A protein surface that combines helices with loops poses a mixed chemical problem: a partner must fit against regular ridges and less regular edges, while accommodating charged, polar and aromatic side chains that lie close together. Such a site is found on the coil containing protein from unclassified Caudoviricetes.

Target sequence: MINANISFDKAVETVEHYTTPYPKGKNKGKYPLEVSETGFTCFANNLEAIKVCASIGSMSVPSKVEKAEELLKKVDEVYK

Starting minibinder, 74 residues: MSQLLFDFPYRDKKGNTRTLAYFVPASDNVSKDEFRRIHNSAFANFLKEVALDDGAKPLETKEEAFEEAYRRAQ

A model of the two together, with the target as the first chain:
Amino acid sequence: MINANISFDKAVETVEHYTTPYPKGKNKGKYPLEVSETGFTCFANNLEAIKVCASIGSMSVPSKVEKAEELLKKVDEVYK
Amino acid sequence: MSQLLFDFPYRDKKGNTRTLAYFVPASDNVSKDEFRRIHNSAFANFLKEVALDDGAKPLETKEEAFEEAYRRAQ
């Protein structure tokens, strides 16, 4: 059994990866989805985990819902 | 329906420990051989992703990551 709080934290970290441009190197300034061959599936699955948490946790974990909504807004801004 | 979760640590360029998580649909009664196959596929994708981040390095070998993932799934 995977602990739901641990799964949420890991999904947040993964989504943050995909919404943060690389700081240095040949991919500097690019978002990972611009260059990653396999990243879309990883991103989509983690994003789904975030959306599920936001819908379930609205009454019991307000700070996670707020974080989830923040990340979903950032995803929309980064990827339209 | 069940999901497998693999989370793999790496060190970013700044020295911070980061994690990428892989959620993979799977049946409830996955054999060890099938678990390994799914794990190894996710780990290969993880290595490709880390390689795009200049200076980042995985913190576990494939076998170390598998042993931890399988232990947690028990």
């Amino acid at each position: 059994m995977i602990n739901a709080n641990i799964s949420f934290d890991k999904a947040v970290e993964t989504v943050e990866h995909y919404t943060t441009p690389y700081p240095k190197g040949k991919n500097k300034g690019k978002y990972p989805l611009e260059v990653s061959e396999t990243g879309f599936t990883c991103f989509a699955n983690n994003l789904e985990a975030i959306k599920v948490c936001a819908s379930i946790g609205s009454m019991s974990v307000p700070s996670k819902v707020e974080k989830a909504e923040e990340l979903l807004k950032k995803v929309d801004e980064v990827y339209k | 329906m069940s999901q497998l979760l693999f989370d793999f640590p790496y060190r970013d360029k700044k020295g911070n420990t980061r994690t990428l998580a892989y959620f993979v649909p799977a049946s409830d009664n996955v054999s060890k051989d099938e678990f390994r196959r799914i794990h190894n596929s996710a780990f290969a994708n993880f290595l490709k992703e880390v390689a795009l981040d200049d200076g980042a390095k995985p913190l576990e070998t494939k076998e170390e990551a598998f042993e931890e993932a399988y232990r947690r799934a028990q």

All structures here are predicted, and the binding outcomes are computed from them rather than measured. The binder meets the target through its first two strands, its first helix and nearby loops. Each candidate is made from the running best, initially the starting design, and compared with it.

E49->I alters a glutamate in the binder's first helix that hydrogen-bonds to target H17 and S36 and lies against H17 and Y18. Predicted target engagement is greatly reduced relative to the running best. No reliable bound arrangement emerges, plausibly because the hydrocarbon side chain of isoleucine cannot accept hydrogen bonds.

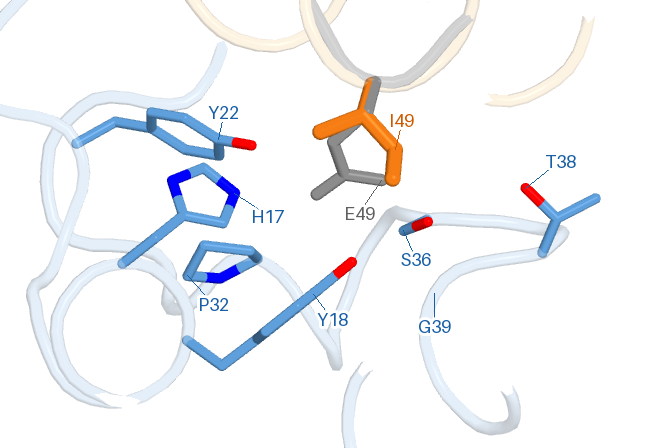
E49->I laid onto the earlier pose near target H17, Y18 and S36, with the old side chain gray, the new one orange and target residues blue. In every panel, a dashed line is a polar contact in that particular model; the discussion ignores those that don't recur across predictions.

Y22->I/E49->Q changes the same glutamate along with binder Y22, a second-strand residue resting on target C42. In this variant, the modelled interaction is much weaker, and the binder's placement is uncertain. Glutamine can still hydrogen-bond but has no charge, while isoleucine lacks the aromatic ring; either loss could be responsible.

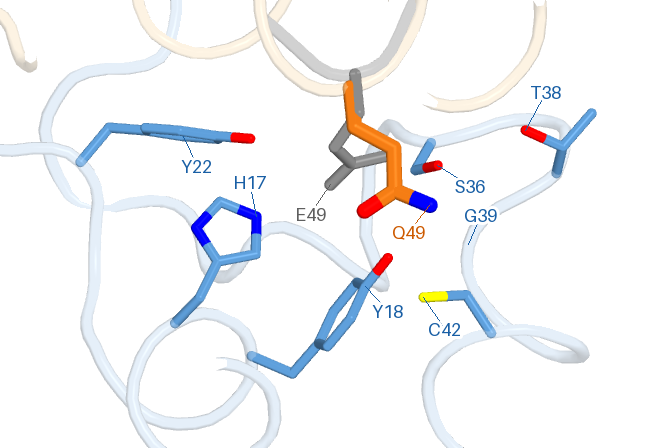
E49->Q laid onto the earlier pose, with target H17, Y18, S36 and C42.

T19->R/A21->I concerns the second strand. Both original residues touch target K10 and make backbone hydrogen bonds, T19 to target E13 and A21 to target T14 and N46. The computed verdict is a severely impaired binder, with no dependable complex. Backbone bonding requires a close approach, which larger side chains may obstruct, although the two mutations cannot be judged separately.

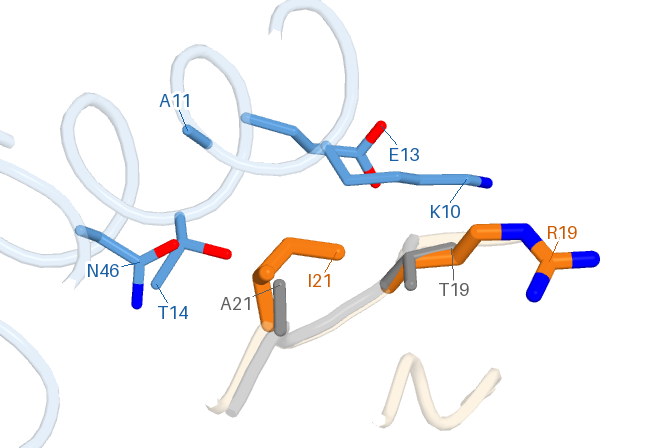
T19->R/A21->I laid onto the earlier pose, with target K10, E13, T14 and N46.

L52->D/E68->D alters both binder helices. L52 nestles against target Y22, V35 and S36, with a backbone hydrogen bond to N27, whereas binder E68 has no regular partner on the target. In terms of predicted binding, this is a long step backward. The new contacts are unresolved, but a carboxylate probably suits the aromatic and aliphatic surroundings of position 52 poorly.

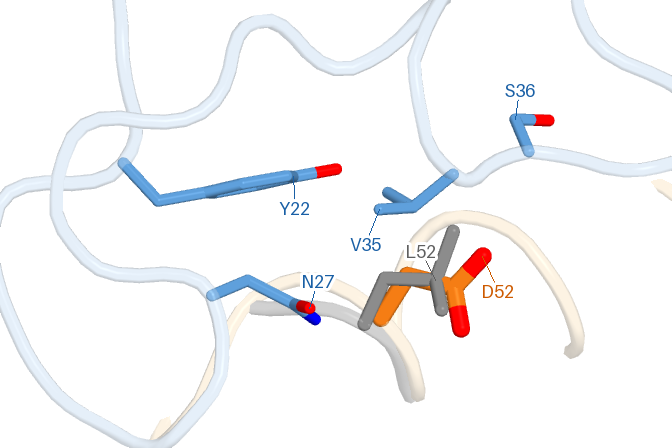
L52->D laid onto the earlier pose, with target Y22, N27, V35 and S36.

T17->S/E49->W replaces a second-strand threonine without lasting target contact and the glutamate bonded to target H17 and S36. The expected effect is a sharp reduction in target engagement. The binder cannot be placed with confidence. Tryptophan is the likelier cause, since it puts a bulky ring system where a carboxylate meets polar partners.

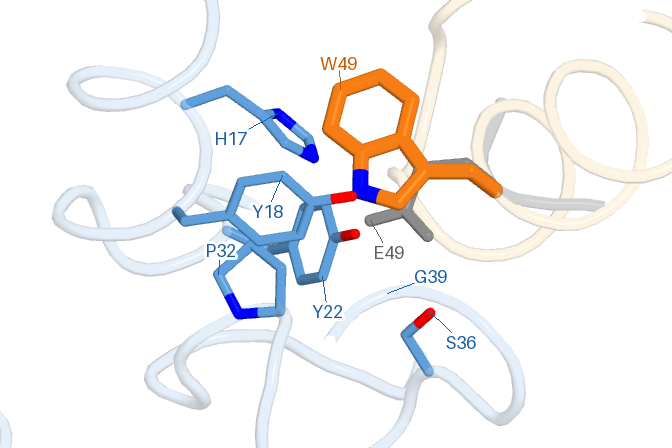
E49->W laid onto the earlier pose, with target H17, Y18 and S36.

A21->D/Y22->L changes neighbors on the second strand: the alanine beside target K10, T14 and N46, and the tyrosine on target C42. In this variant, the predicted interaction is greatly weakened, and no clear pose results. Aspartate may be costly to bury despite the nearby lysine, or leucine may be a poor substitute for the ring.

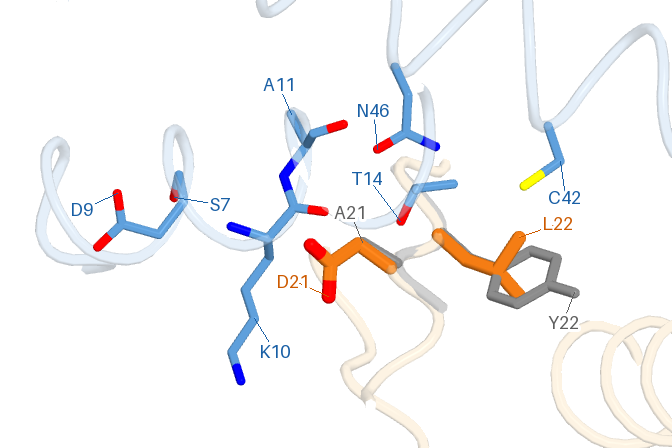
A21->D/Y22->L laid onto the earlier pose, with target K10, T14, C42 and N46.

L52->V shortens the binder side chain that meets target Y22, V35 and S36. The predicted verdict is a badly impaired binder, whose contacts cannot be assigned. Hydrophobicity alone appears insufficient here: valine has less reach than leucine, and its branching next to the backbone is less favorable in a helix.

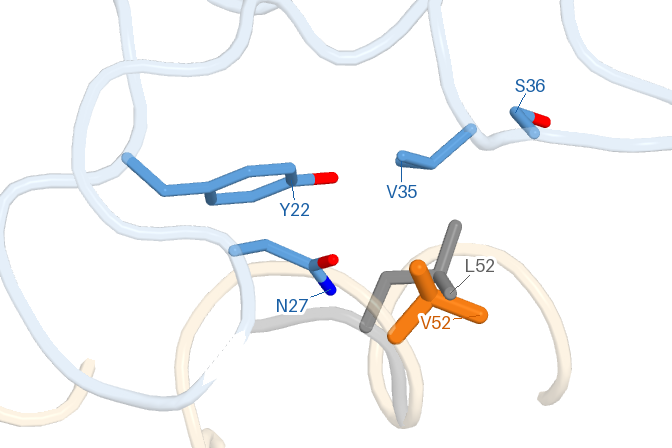
L52->V laid onto the earlier pose, with target Y22, V35 and S36.

L5->A/K14->D trims a first-strand leucine touching target S7 and reverses the charge of a binder loop residue with no persistent target contact. In terms of predicted binding, the pair is an improvement and becomes the running best. Neither new residue holds a contact with the target, so the interface offers no clear explanation, and neither mutation can be credited alone.

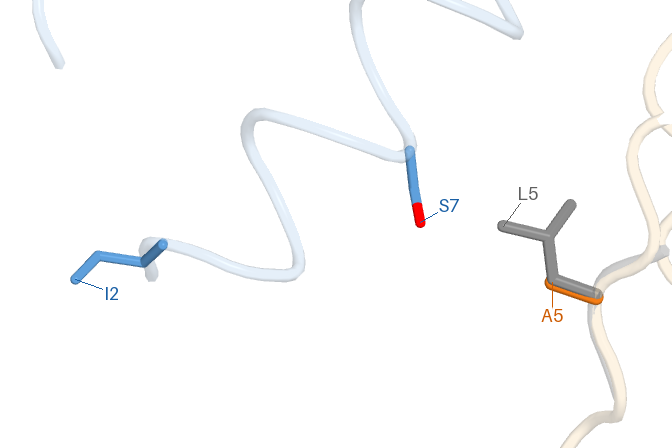
L5->A, with target I2 and S7.

D7->E/E49->T lengthens the first-strand aspartate lying against target K10 and replaces the glutamate that bonds to target H17 and S36 and touches Y18. Computed target engagement falls far below that of the running best, leaving no trustworthy pose. Threonine has a hydroxyl but is probably too short to stand in for glutamate; a contribution from D7->E cannot be excluded.

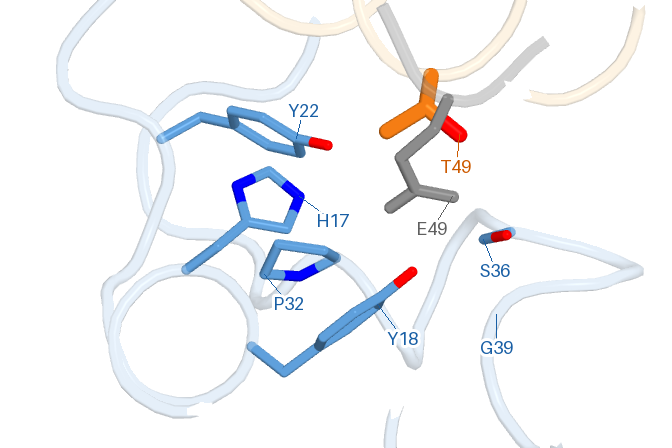
E49->T, with target H17, Y18 and S36.

D7->E/E49->D keeps both binder residues acidic, lengthening the one beside target K10 and shortening the one at target H17, Y18 and S36. In this variant, the modelled interaction is much weaker. Binder E7 still touches K10, and binder F23 shifts from target S7 to I6. Binder D49 keeps the bond to S36 but loses H17 and Y18, suggesting that the carboxylate needs the full length of glutamate to span the site.

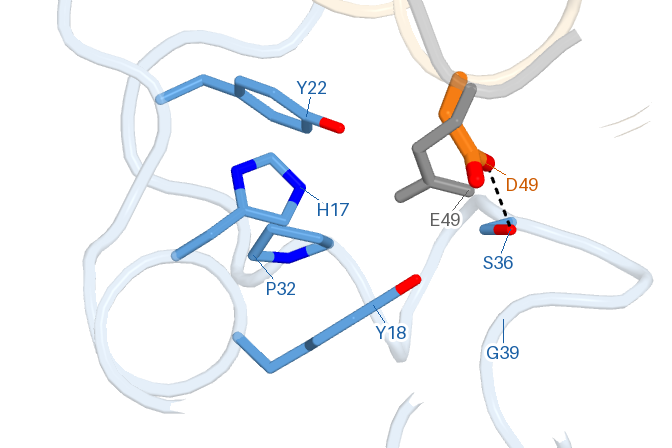
E49->D, with target H17, Y18 and S36.

L20->S exchanges a second-strand leucine that rests on target T14 and H17. The computed verdict is a severely impaired binder, with no settled position on the target. Small, polar serine presumably cannot cover the stretch of helix that leucine shields from water.

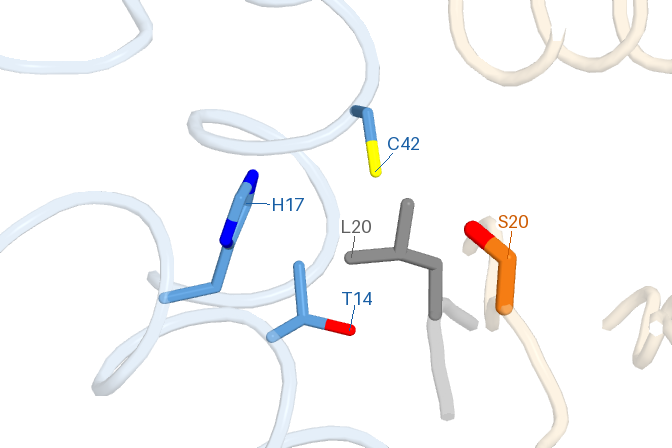
L20->S, with target T14, H17 and C42.

D54->M replaces a binder loop aspartate that lies against target G25. In terms of expected binding, it is a large step backward, and the bound geometry is undetermined. Target K24 and K26 flank that glycine, so a negative charge may suit this neighborhood better than a long, neutral side chain.

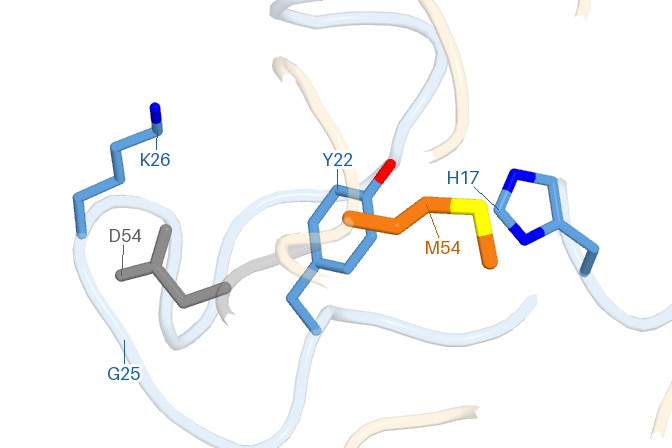
D54->M laid onto the earlier pose, with target Y22, G25 and K26.

K13->A shortens a binder loop lysine that touches target K24. Predicted target engagement improves, and this candidate becomes the running best. A13 keeps the contact and adds a backbone hydrogen bond to K24, while binder A51 gains a backbone bond to target K26. Removing a positive charge probably eases the approach to this lysine-rich loop.

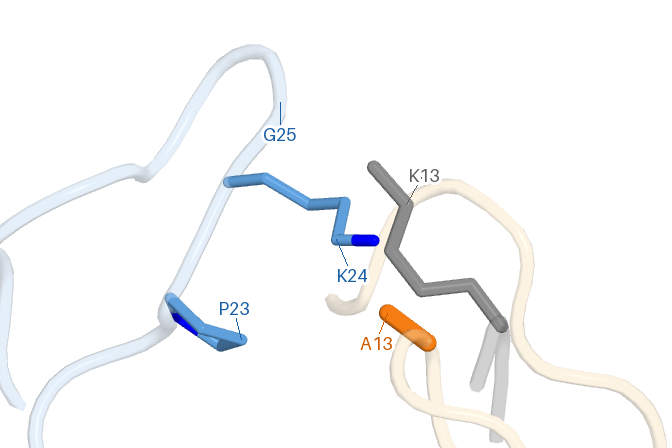
K13->A, with target P23, K24 and G25.

M1->S/D53->G changes the binder's first residue, which has no stable target contact, and a loop aspartate against target Y22. In this variant, the predicted interaction is strengthened, and both mutations are carried forward. G53 only grazes Y22, but binder E49 gains packing with target H17 and a hydrogen bond to Y18. Binder D54 now touches target K24, while both it and binder A51 let go of K26. Glycine may allow the neighboring residues to settle more favorably, though its effect is not isolated.

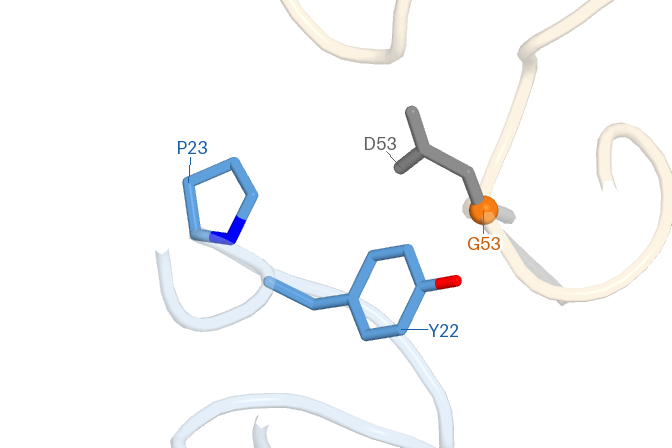
D53->G, with target Y22 and P23.

D7->H/F23->L alters the aspartate beside target K10 and a second-strand phenylalanine that contacts target A11 and N46, with a backbone hydrogen bond to target N45. The predicted verdict is a roughly equivalent binder, so the running best stands. H7 still meets K10, and L23 keeps the backbone bond while lying against N45 and N46. Both positions seem to allow some variation when these contacts survive.

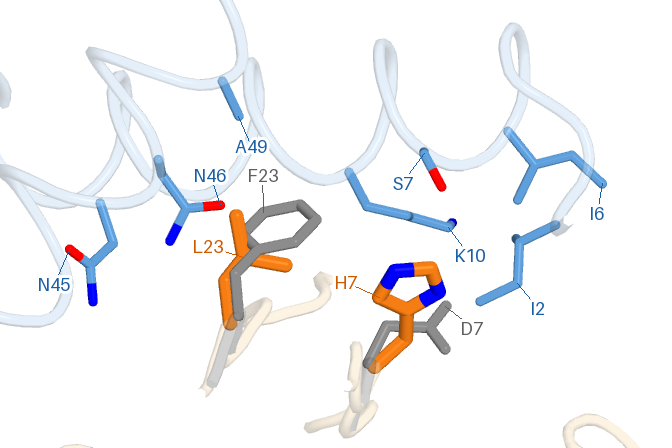
D7->H/F23->L, with target K10, N45 and N46.

A5->M/A51->Q enlarges alanines in the first strand and first helix, neither of which consistently touches the target. In terms of computed binding, this is neither a clear gain nor a clear loss, and it is not retained. M5 reaches target S7, while Q51 finds no lasting partner. Restoring the S7 contact apparently adds little.

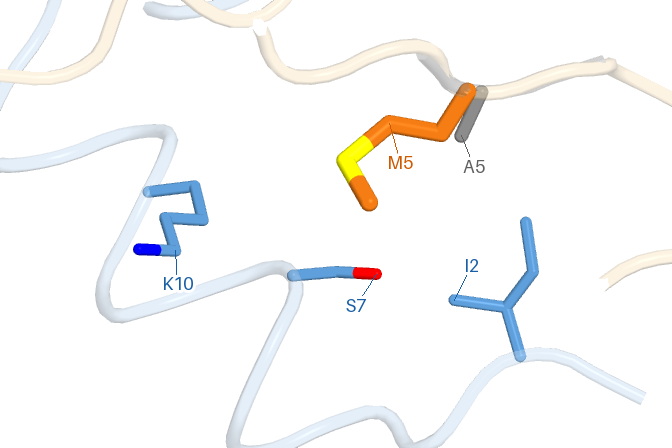
A5->M, with target I2, S7 and K10.

L52->Q/A73->L replaces the leucine against target Y22, V35 and S36, together with a second-helix alanine lacking regular target contact. Predicted target engagement is greatly reduced, and no convincing complex forms. Glutamine is long enough but polar, so the probable cause is the loss of leucine's nonpolar fit, in keeping with the other candidates at position 52.

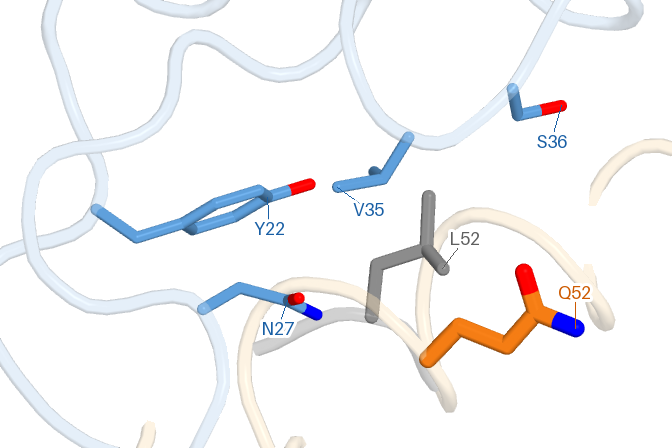
L52->Q, with target Y22, N27, V35 and S36.

The best design overall carries M1->S/L5->A/K13->A/K14->D/D53->G. It is predicted to bind far better than the starting design, and its interface is modelled with confidence.

Final sequence: SSQLAFDFPYRDADGNTRTLAYFVPASDNVSKDEFRRIHNSAFANFLKEVALGDGAKPLETKEEAFEEAYRRAQ

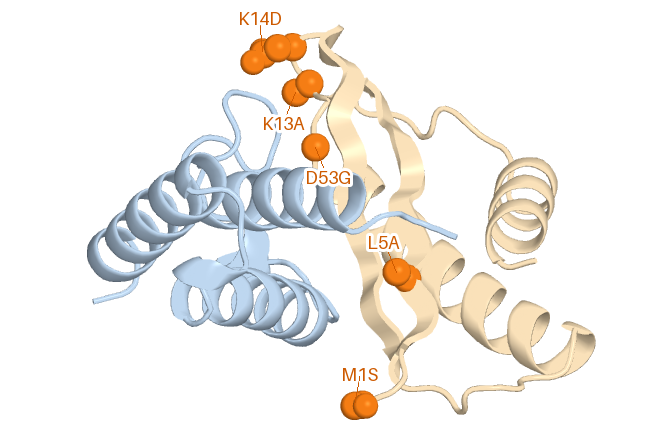
The final complex, with the target pale blue, the binder pale orange and the side chains that differ from the start as orange spheres.

The predictions favor a binder that lays a strand closely along the target's helices, with backbone hydrogen bonds from binder positions 19, 21 and 23 to target E13, T14, N45 and N46. On that strand they favor leucine over serine at 20, against target T14 and H17. Paired mutations also suggest keeping alanine at 21 and tyrosine at 22, while 23 accepts phenylalanine or leucine. In the binder's first helix, the preferred residues are glutamate at 49, reaching target H17, Y18 and S36, and leucine at 52, fitted against target Y22 and V35. Every candidate that replaces either is predicted to bind far worse, even when charge or hydrophobicity is conserved.

Around the target's lysine-rich loop, the predictions favor alanine over lysine at binder position 13, aspartate over methionine at 54 and, less certainly, glycine at 53. Binder positions 5 and 7 appear more permissive. The changes to avoid are those likely to crowd the second strand, shorten or neutralize the glutamate, shrink the interface leucines or make them polar, or set a positive charge against target K24.